# Nanobody design against a phasin domain-containing protein

The starting design was a 120-residue nanobody (VHH), modelled against a mostly helical surface of a phasin domain-containing protein from the Sinorhizobium/Ensifer group. All structures and binding effects here are computed estimates, not measurements.

Target: MCEAWQRSLIEEDELVKKAATTIPRLLDHPGITLDQLSRLHLNIDECVERMDVLIETLAANGVDRSWVEMATTIRNSWETLAEDAAKKGLVVSAASDATVRDDTMRNVMGATSPLPKTPA

Starting nanobody: QVQLQESGGGLVQAGGSLRLSCAASGSIFRIKYVGWYRQAPGKQRELVAAILSRGKILYANSVKGRFTISRDNAANTVYLQMNSLKPEDTAVYYCNVISATGGGQSVDYWGQGTQVTVSS

Folding the sequences together gives this model.
């Protein structure tokens, strides 16, 4: 019953909910650097773009509007997080990053993220 | 295969100006991020200026008001205007460009670096 895109959308929803609790904590970390913030923003924006592609695909295939609305809600949540990261970047000075662990960044957005690709 | 080449570095007296350029050897599809980084001997590489995917511009506090990042989309070139240079700005400067592919993935390009030396 569940199409590959339905499973992908459920996984995307779970990911954005996890990010919504984790990313604010990272942004408030006193050791976060401008480079880390810019990389975080880029990674979040890639999630926005991935959702834009998924939304376009769903709309083109005539899926029920409720699924397109769900995808749009996920996309807008990522957009808000991207805006938050950019805003923090405007105020951050160069600081020691000894207290921000690379694995925390990787768990949210890293190269090993389990985010599914666009539906087949 | 796209390669980035920085130019415009060199030796300059304190208080002087330099303009760095970062040109792609081919077409880059949809630039998502532009960053200028620098690395002084024995120091960690640091982000100096960035243009985020949504156009917001970030500067390290050490260069704010003196450096200006820009890009020329028609020329596929990124610039760093450096004014009021100080000996502390002495470093190898690298450009970083991240682009979208047509498949929803990103490609990370780095230049080889250009030396900037500011004499007192």
């Amino acid at each position: 019953m569940c199409e590959a895109w339905q499973r992908s959308l459920i996984e995307e929803d779970e990911l954005v909910k996890k990010a919504a609790t984790t990313i604010p904590r990272l942004l408030d970390h006193p050791g976060i650097t401008l480079d880390q913030l810019s990389r975080l923003h880029l990674n979040i924006d890639e999630c926005v773009e991935r959702m834009d592609v998924l939304i376009e695909t769903l709309a083109a295939n005539g899926v029920d509007r409720s699924w397109v609305e769900m995808a749009t809600t996920i996309r807008n949540s990522w957009e808000t997080l991207a805006e938050d990261a950019a805003k923090k970047g405007l105020v951050v000075s160069a600081a020691s990053d000894a207290t921000v662990r690379d694995d925390t960044m990787r768990n949210v957005m890293g190269a090993t993220s389990p985010l599914p690709k666009t539906p087949a | 295969q796209v390669q980035l080449q920085e130019s415009g570095g060199g030796l300059v007296q304190a208080g002087g100006s330099l303009r760095l350029s970062c040109a792609a050897s081919g077409s880059i599809f949809r630039i998502k991020y532009v960053g200028w980084y620098r690395q002084a001997p024995g120091k960690q590489r640091e982000l100096v200026a960035a243009i985020l995917s949504r156009g917001k511009i970030l500067y390290a506090n050490s260069v704010k008001g003196r450096f200006t990042i820009s890009r020329d989309n028609a020329a596929n070139t990124v610039y760093l205007q450096m004014n009021s240079l100080k000996p502390e700005d002495t470093a190898v400067y690298y450009c970083n460009v991240i682009s979208a592919t047509g498949g929803g993935q990103s490609v990370d390009y780095w230049g080889q670096g250009t030396q900037v030396t500011v004499s007192s």

Numbering runs sequentially along each chain, without an antibody scheme. The binder met an acidic patch on the target, with CDR1 Lys32 pairing with Glu46 and Glu49, and CDR2 Arg54 with Asp45 and Glu79. Binder Leu47 and Leu58 rested on the target's nonpolar Leu34, while binder Tyr37, Asn96 and Asp108 engaged its Arg39. This design served as the current lead until a variant displaced it.

## Round 1: R54H, L58K, D108F

Together, R54H and L58K in CDR2 and D108F in CDR3 appeared to disfavor predicted binding strongly. No reliable pose emerged. The replacements removed Arg54's and Asp108's salt-bridging charges and put a charge where Leu58 had covered target Leu34, Gly89 and Leu90. Any of them could have been responsible.

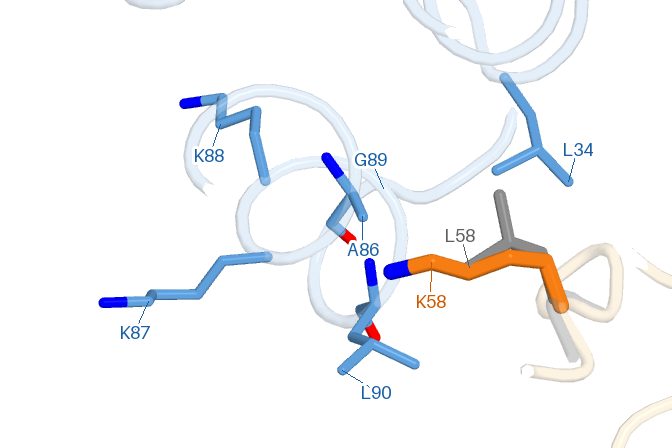
L58K overlaid on the earlier pose near target Leu34, Gly89 and Leu90, with the old side chain gray, the new one orange and target residues blue. Throughout, dashed lines are the polar contacts of just the one model drawn; the text follows the consensus of the predictions, so the two can differ.

## Round 2: L52H

Against the current lead, L52H was predicted to bind far more weakly. In CDR2, Leu52 had fitted against target Ser38, His41 and Ala86, whereas the histidine variant could not be placed with confidence. A rigid, polar ring probably suited this spot less than a flexible aliphatic chain.

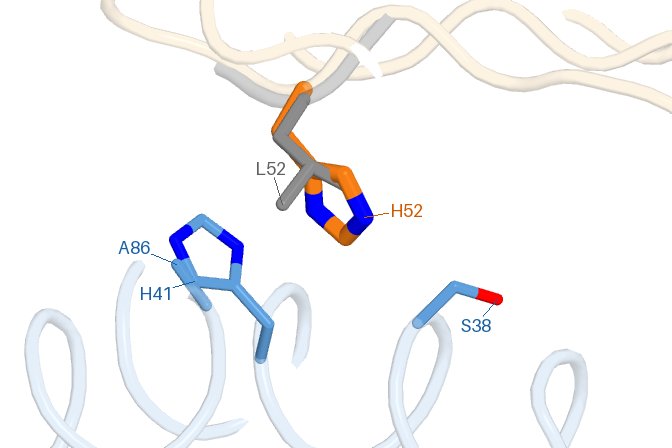
L52H overlaid on the earlier pose beside target Ser38, His41 and Ala86.

## Round 3: K32L, L58F

With K32L and L58F applied, modelled binding was reduced. The nanobody sat differently. Leu32 touched target Ser38, giving up lysine's contact with Leu42 and its salt bridges to Glu46 and Glu49. Phe58 kept none of leucine's nonpolar contacts. Lost charge pairing and poor fit were both plausible causes.

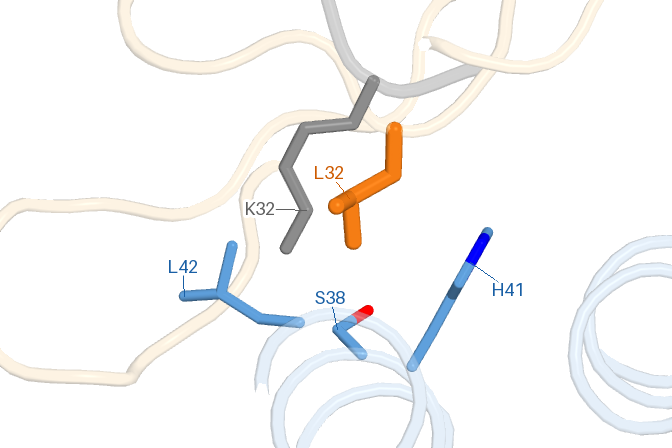
K32L near target Ser38, His41 and Leu42, with the old binder overlaid on the new pose.

## Round 4: Y33R, I98K, Q105R

Combining Y33R in CDR1 with I98K and Q105R in CDR3 brought a large predicted affinity loss. The pose became uncertain. Tyr33 had hydrogen-bonded to target Ser38, Ile98 had leaned on target Leu42, and Gln105 had lacked a stable partner. Lysine seemed a poor match for a leucine surface, though its effect was not isolated.

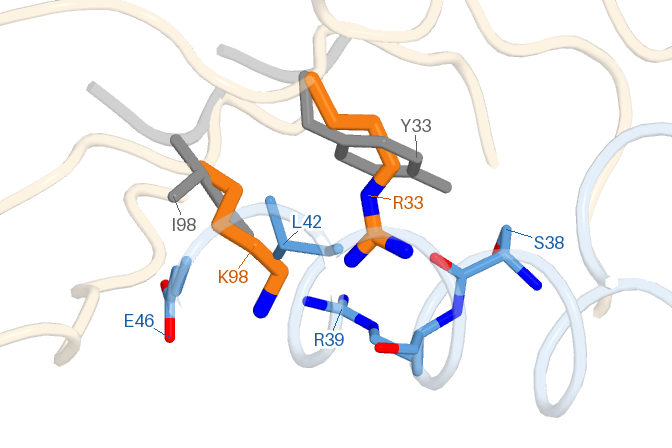
Y33R and I98K overlaid on the earlier pose near target Ser38, Arg39, Leu42 and Glu46.

## Round 5: R54A

Taken on its own, R54A appeared highly unfavorable for predicted binding. Arginine had bridged target Asp45 and Glu79, despite the like charge of target Arg75 nearby. Alanine could make neither salt bridge, and no dependable pose remained, suggesting that these pairings helped in the starting sequence.

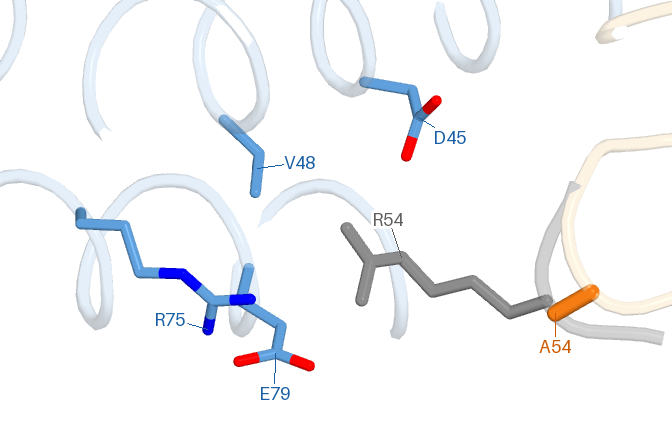
R54A with target Asp45, Val48, Arg75 and Glu79.

## Round 6: D108K

D108K was computed to bind much more weakly than the current lead. It turned the acidic partner of target Arg39 into a positive residue. Repulsion in place of attraction would explain why the model settled on no convincing arrangement.

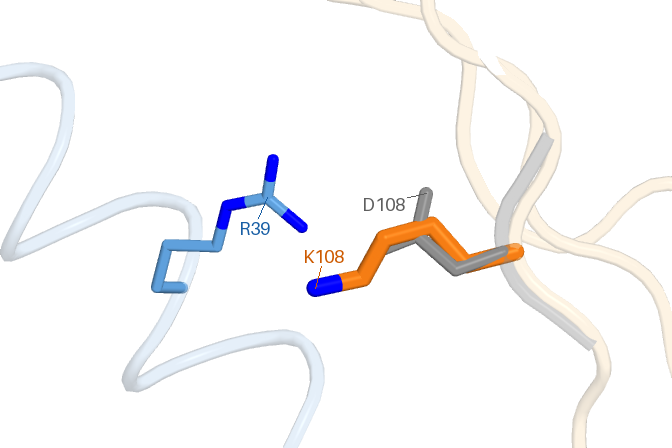
D108K overlaid on the earlier pose beside target Arg39.

## Round 7: L58H

With L58H in place, expected binding fell sharply. Leucine had covered target Leu34, Gly89 and Leu90, and the histidine variant had no trustworthy pose. That patch offered a polar ring few hydrogen-bonding partners, which probably made burying it costly.

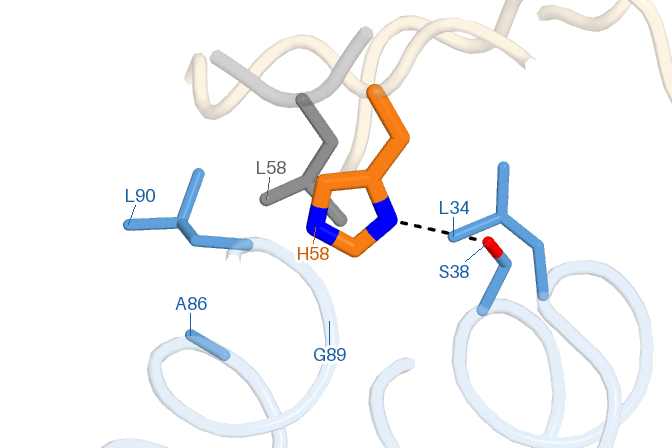
L58H with target Leu34, Gly89 and Leu90.

## Round 8: L58I

The L58I variant showed a predicted loss of affinity. Ile58 still touched target Leu34 and Leu90 but missed Gly89. Binder Tyr37 lost its hydrogen bond to target Arg39, and binder Leu52 left target Ser38. New links from binder Arg30 to target Glu49 and binder Lys64 to the target's Leu90 backbone did not compensate. Since isoleucine is similarly nonpolar but branches nearer the backbone, shape seemed to matter too.

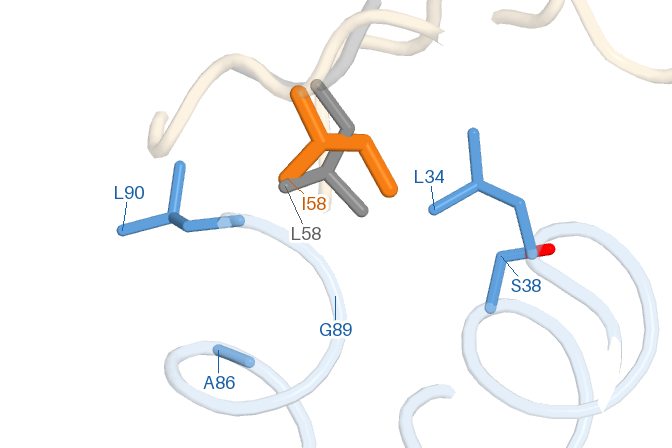
L58I with target Leu34, Ser38, Gly89 and Leu90.

## Round 9: R54S, K56V, S106N

Jointly, R54S and K56V in CDR2 and S106N in CDR3 appeared roughly neutral for predicted binding, and were not kept. Ser54 only grazed target His41 and Ala86, while Val56 preserved lysine's packing on target Ala86 and Leu90. Asn106 brushed target Leu42 and Glu46, losing serine's hydrogen bond to the latter.

Binder Lys32 also released target Glu46, but binder Arg30 paired with target Glu49 and framework Trp110 reached target Pro116. Arg54's salt bridges were therefore dispensable in this combination, perhaps offset by the new contacts.

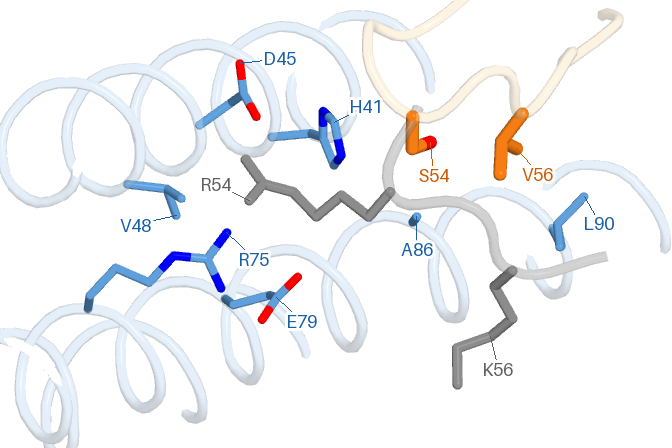
R54S and K56V with target His41, Asp45, Glu79, Ala86 and Leu90.

## Round 10: L58S, I98W

Relative to the current lead, L58S with I98W was predicted to be far weaker. No credible pose was found. Serine offered little to cover target Leu34 and Leu90, and tryptophan may have been too bulky for isoleucine's place on target Leu42. Their effects could not be separated.

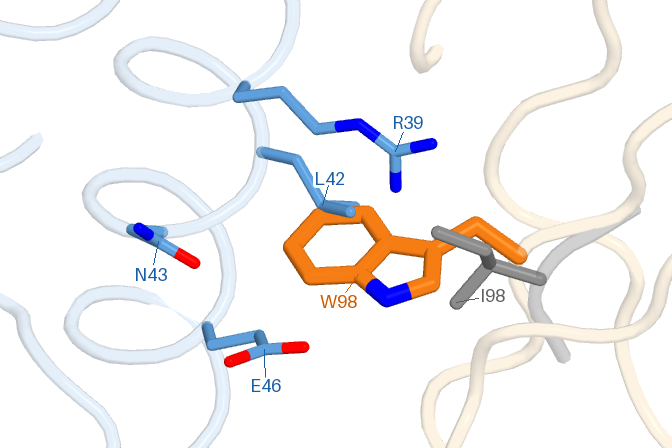
I98W overlaid on the earlier pose near target Arg39, Leu42 and Glu46.

## Round 11: R54H

With R54H alone, predicted binding was reduced. The pose was again unresolved. Shorter than arginine and mostly uncharged, histidine was unlikely to bridge target Asp45 and Glu79, and here no accompanying replacement could offset that.

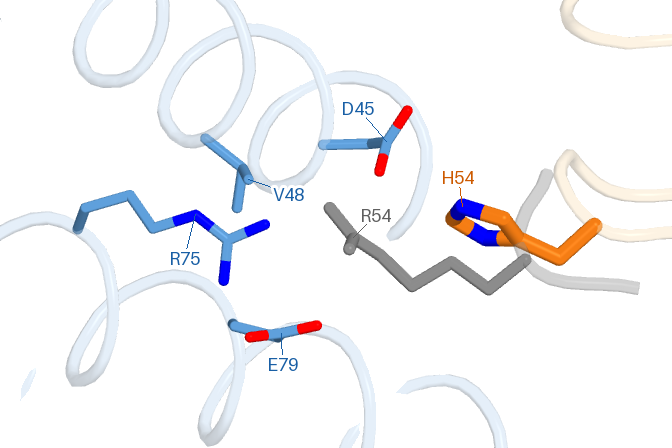
R54H with target Asp45, Arg75 and Glu79.

## Round 12: S53T, R54E

The CDR2 pair S53T and R54E gave a steep drop in computed affinity. The complex could not be modelled reliably. Glutamate presumably repelled target Asp45 and Glu79, arginine's former partners, although threonine's extra methyl might also have disturbed Ser53's hydrogen bond to that aspartate.

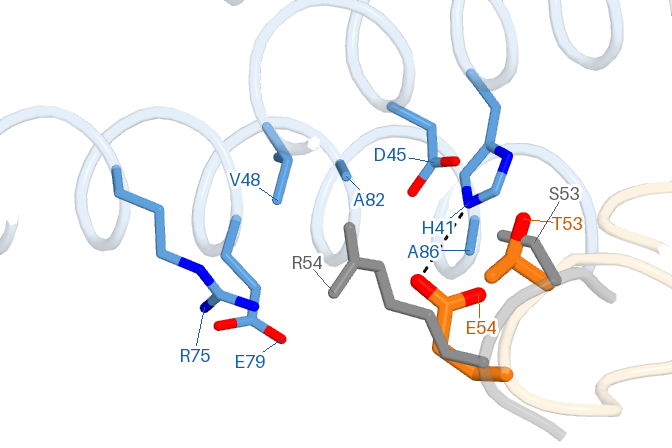
S53T and R54E with target His41, Asp45, Arg75 and Glu79.

## Round 13: L52F, S53N

Taken together, L52F and S53N appeared to disfavor predicted binding heavily. Both enlarged CDR2 side chains, one resting against target Ser38, His41 and Ala86, the other bonded to target Asp45. Crowding was possible, but the pose was too uncertain to show it.

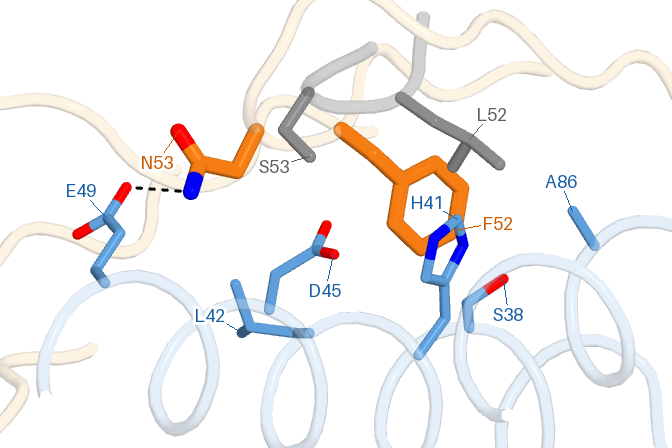
L52F and S53N with target Ser38, His41, Asp45 and Ala86.

## Round 14: L52Q, N96D

L52Q with N96D was expected to bind far more weakly than the current lead. No clear pose resulted. In CDR3, aspartate could in principle have turned Asn96's hydrogen bond with target Arg39 into a salt bridge. Any benefit may have been masked by polar glutamine taking over Leu52's packing site.

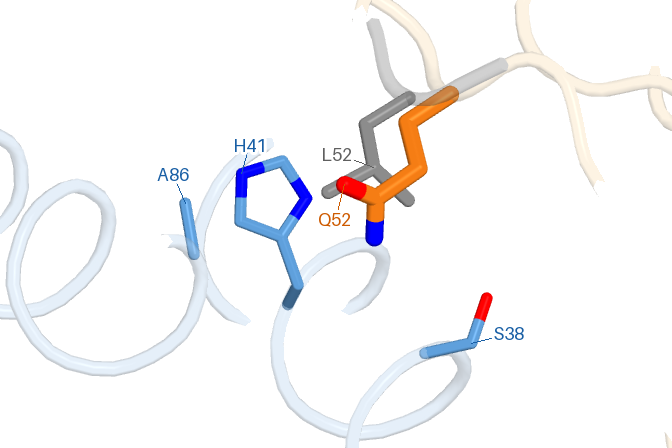
L52Q with target Ser38, His41 and Ala86.

## Round 15: A100R

With A100R applied, predicted binding was enhanced, and the variant became the current lead. Ala100 in CDR3 had made no lasting contact. Arginine lay against target Glu46 and formed salt bridges with it and Glu49. Binder Lys32 left target Leu42 and Glu46 and picked up Asp45. The acidic patch evidently had room for another long, positive side chain.

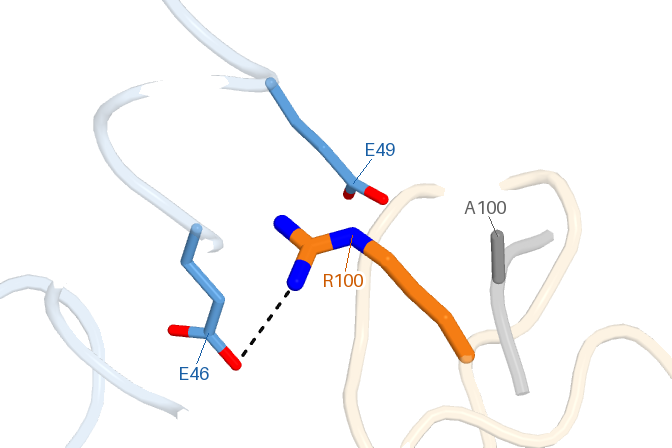
A100R with target Glu46 and Glu49.

## Round 16: Y33G, K56T, D108E

The variant carrying Y33G, K56T and D108E showed a predicted affinity gain and became the current lead. Gly33 gave up tyrosine's hydrogen bond and packing with target Ser38. Thr56 touched target Ala86 and Leu90, where lysine had by then reached only Ala86. Glu108 lost aspartate's salt bridge to target Arg39 and skimmed Leu115 and Pro116.

As the pose shifted, binder Arg54 packed against target Asp45 and Glu79, and framework Asn61 met target Ala95. Better overall seating may have outweighed the lost bonds, but no single replacement could be credited.

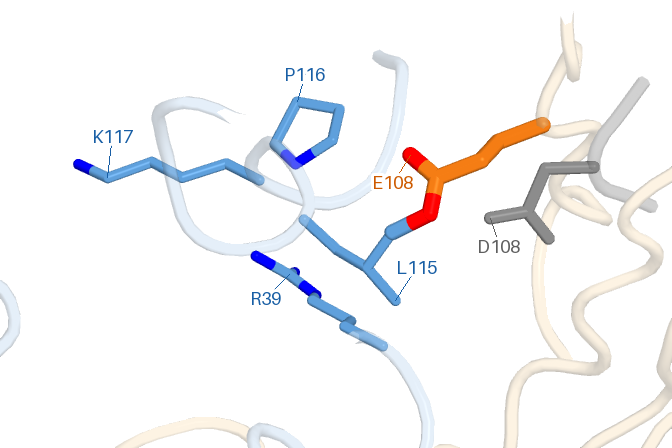
D108E with target Arg39, Leu115 and Pro116.

## Round 17: S106I, V107E

In combination, S106I and V107E in CDR3 appeared to favor predicted binding, and both passed into the current lead. Ile106 traded serine's hydrogen bond to target Glu46 for packing against it. Position 107 had no persistent contact before or after.

The pose moved again, restoring binder Lys32's salt bridge to target Glu46, while binder Tyr59 lost a backbone hydrogen bond to target Ser93 and binder Asn61 left target Ala95. Closer engagement of the glutamate might explain the gain, though an indirect effect of V107E remained possible.

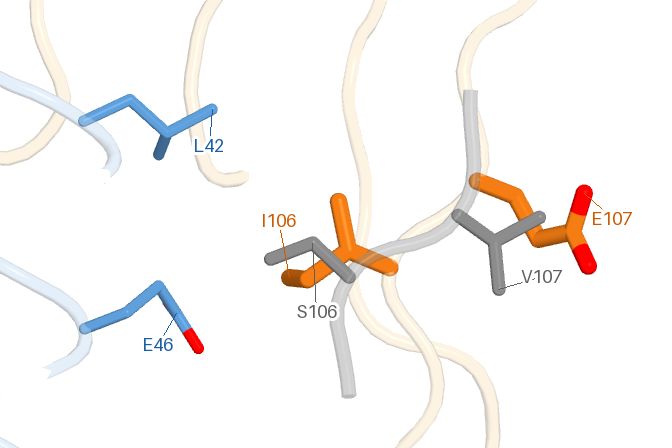
S106I and V107E with target Leu42 and Glu46.

## Round 18: L52F, I57V

Compared with the current lead, L52F with I57V in CDR2 was modelled as far weaker. Phe52 kept leucine's contacts with target Ser38 and His41 and added Leu42, while Val57 lost isoleucine's faint touch on target Leu90. Binder Lys32 parted from target Leu42 and Asp45, and binder Ser53 switched from target Asp45 to Glu49.

New contacts from binder Arg54 to target Val48 and binder Thr56 to target His41 did not rescue the design. The larger ring may have displaced its neighbors from better positions.

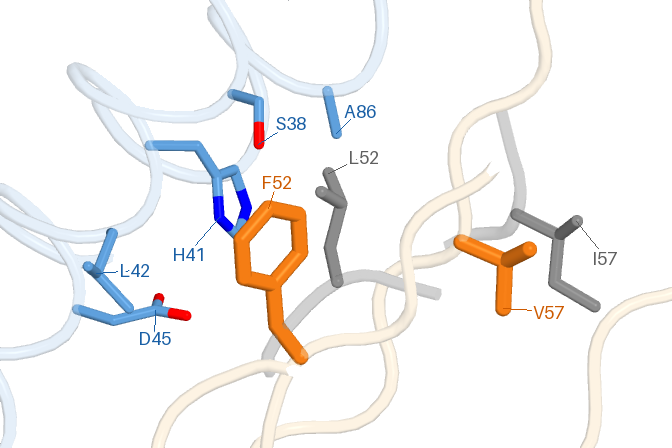
L52F and I57V with target Ser38, His41, Leu42 and Asp45.

## Round 19: R30A, L52S, N96Y

With R30A, L52S and N96Y applied, expected binding was reduced. Ala30 in CDR1 lost arginine's salt bridge to target Glu49. Ser52 hydrogen-bonded to target Asp45, abandoning leucine's packing on Ser38 and His41. Tyr96 packed against target Arg39 and Leu42 and bonded to Asn43, where asparagine had only grazed Arg39.

In the shifted pose, binder Lys32 lost its salt bridges to target Asp45 and Glu46. Weaker charge pairing probably outweighed the new contacts.

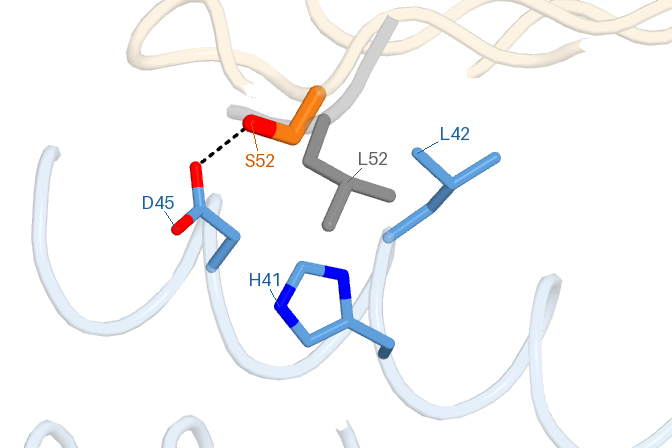
L52S near target His41, Leu42 and Asp45, with the old binder overlaid on the new pose.

## The best design overall

The round 17 design, carrying Y33G, K56T, A100R, S106I, V107E and D108E, had a confidently modelled interface and was predicted to bind far better than the start.

Final nanobody: QVQLQESGGGLVQAGGSLRLSCAASGSIFRIKGVGWYRQAPGKQRELVAAILSRGTILYANSVKGRFTISRDNAANTVYLQMNSLKPEDTAVYYCNVISRTGGGQIEEYWGQGTQVTVSS

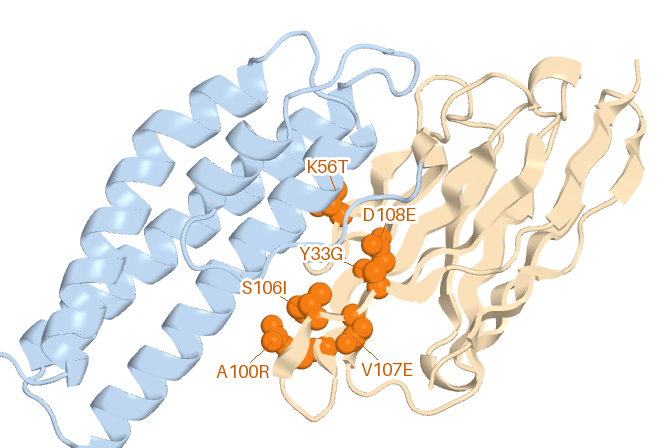
The final complex, with the target pale blue, the binder pale orange and side chains that differ from the start as orange spheres.

## What this target wants from a binder

The predictions favored long, positive side chains facing the target's Asp45, Glu46, Glu49 and Glu79. Binder Arg30, Lys32, Arg54 and Arg100 supplied them, supported by Ser53's hydrogen bond and Ile106's packing. A100R was the only gain traced to a single replacement. Arg54 was worth keeping, although serine was tolerated in one combination.

Target Arg39 called for an acidic partner. In the final model, binder Glu108 formed a salt bridge with it, and binder Tyr37 hydrogen-bonded to both it and target Asp35.

Packing sites favored aliphatic side chains of the right shape: binder Leu52 on target Ser38 and His41, Leu58 on target Leu34, Gly89 and Leu90, and Ile98 on target Leu42. Binder position 56 accepted threonine or valine, and position 33 accepted glycine, each alongside other replacements.

The predictions argued against a positive charge at binder position 108 and, less directly, a negative one at 54 or lysine or tryptophan at 98. Above all, they favored leaving Leu52 and Leu58 alone, since every variant that changed either fared worse, even the conservative L58I.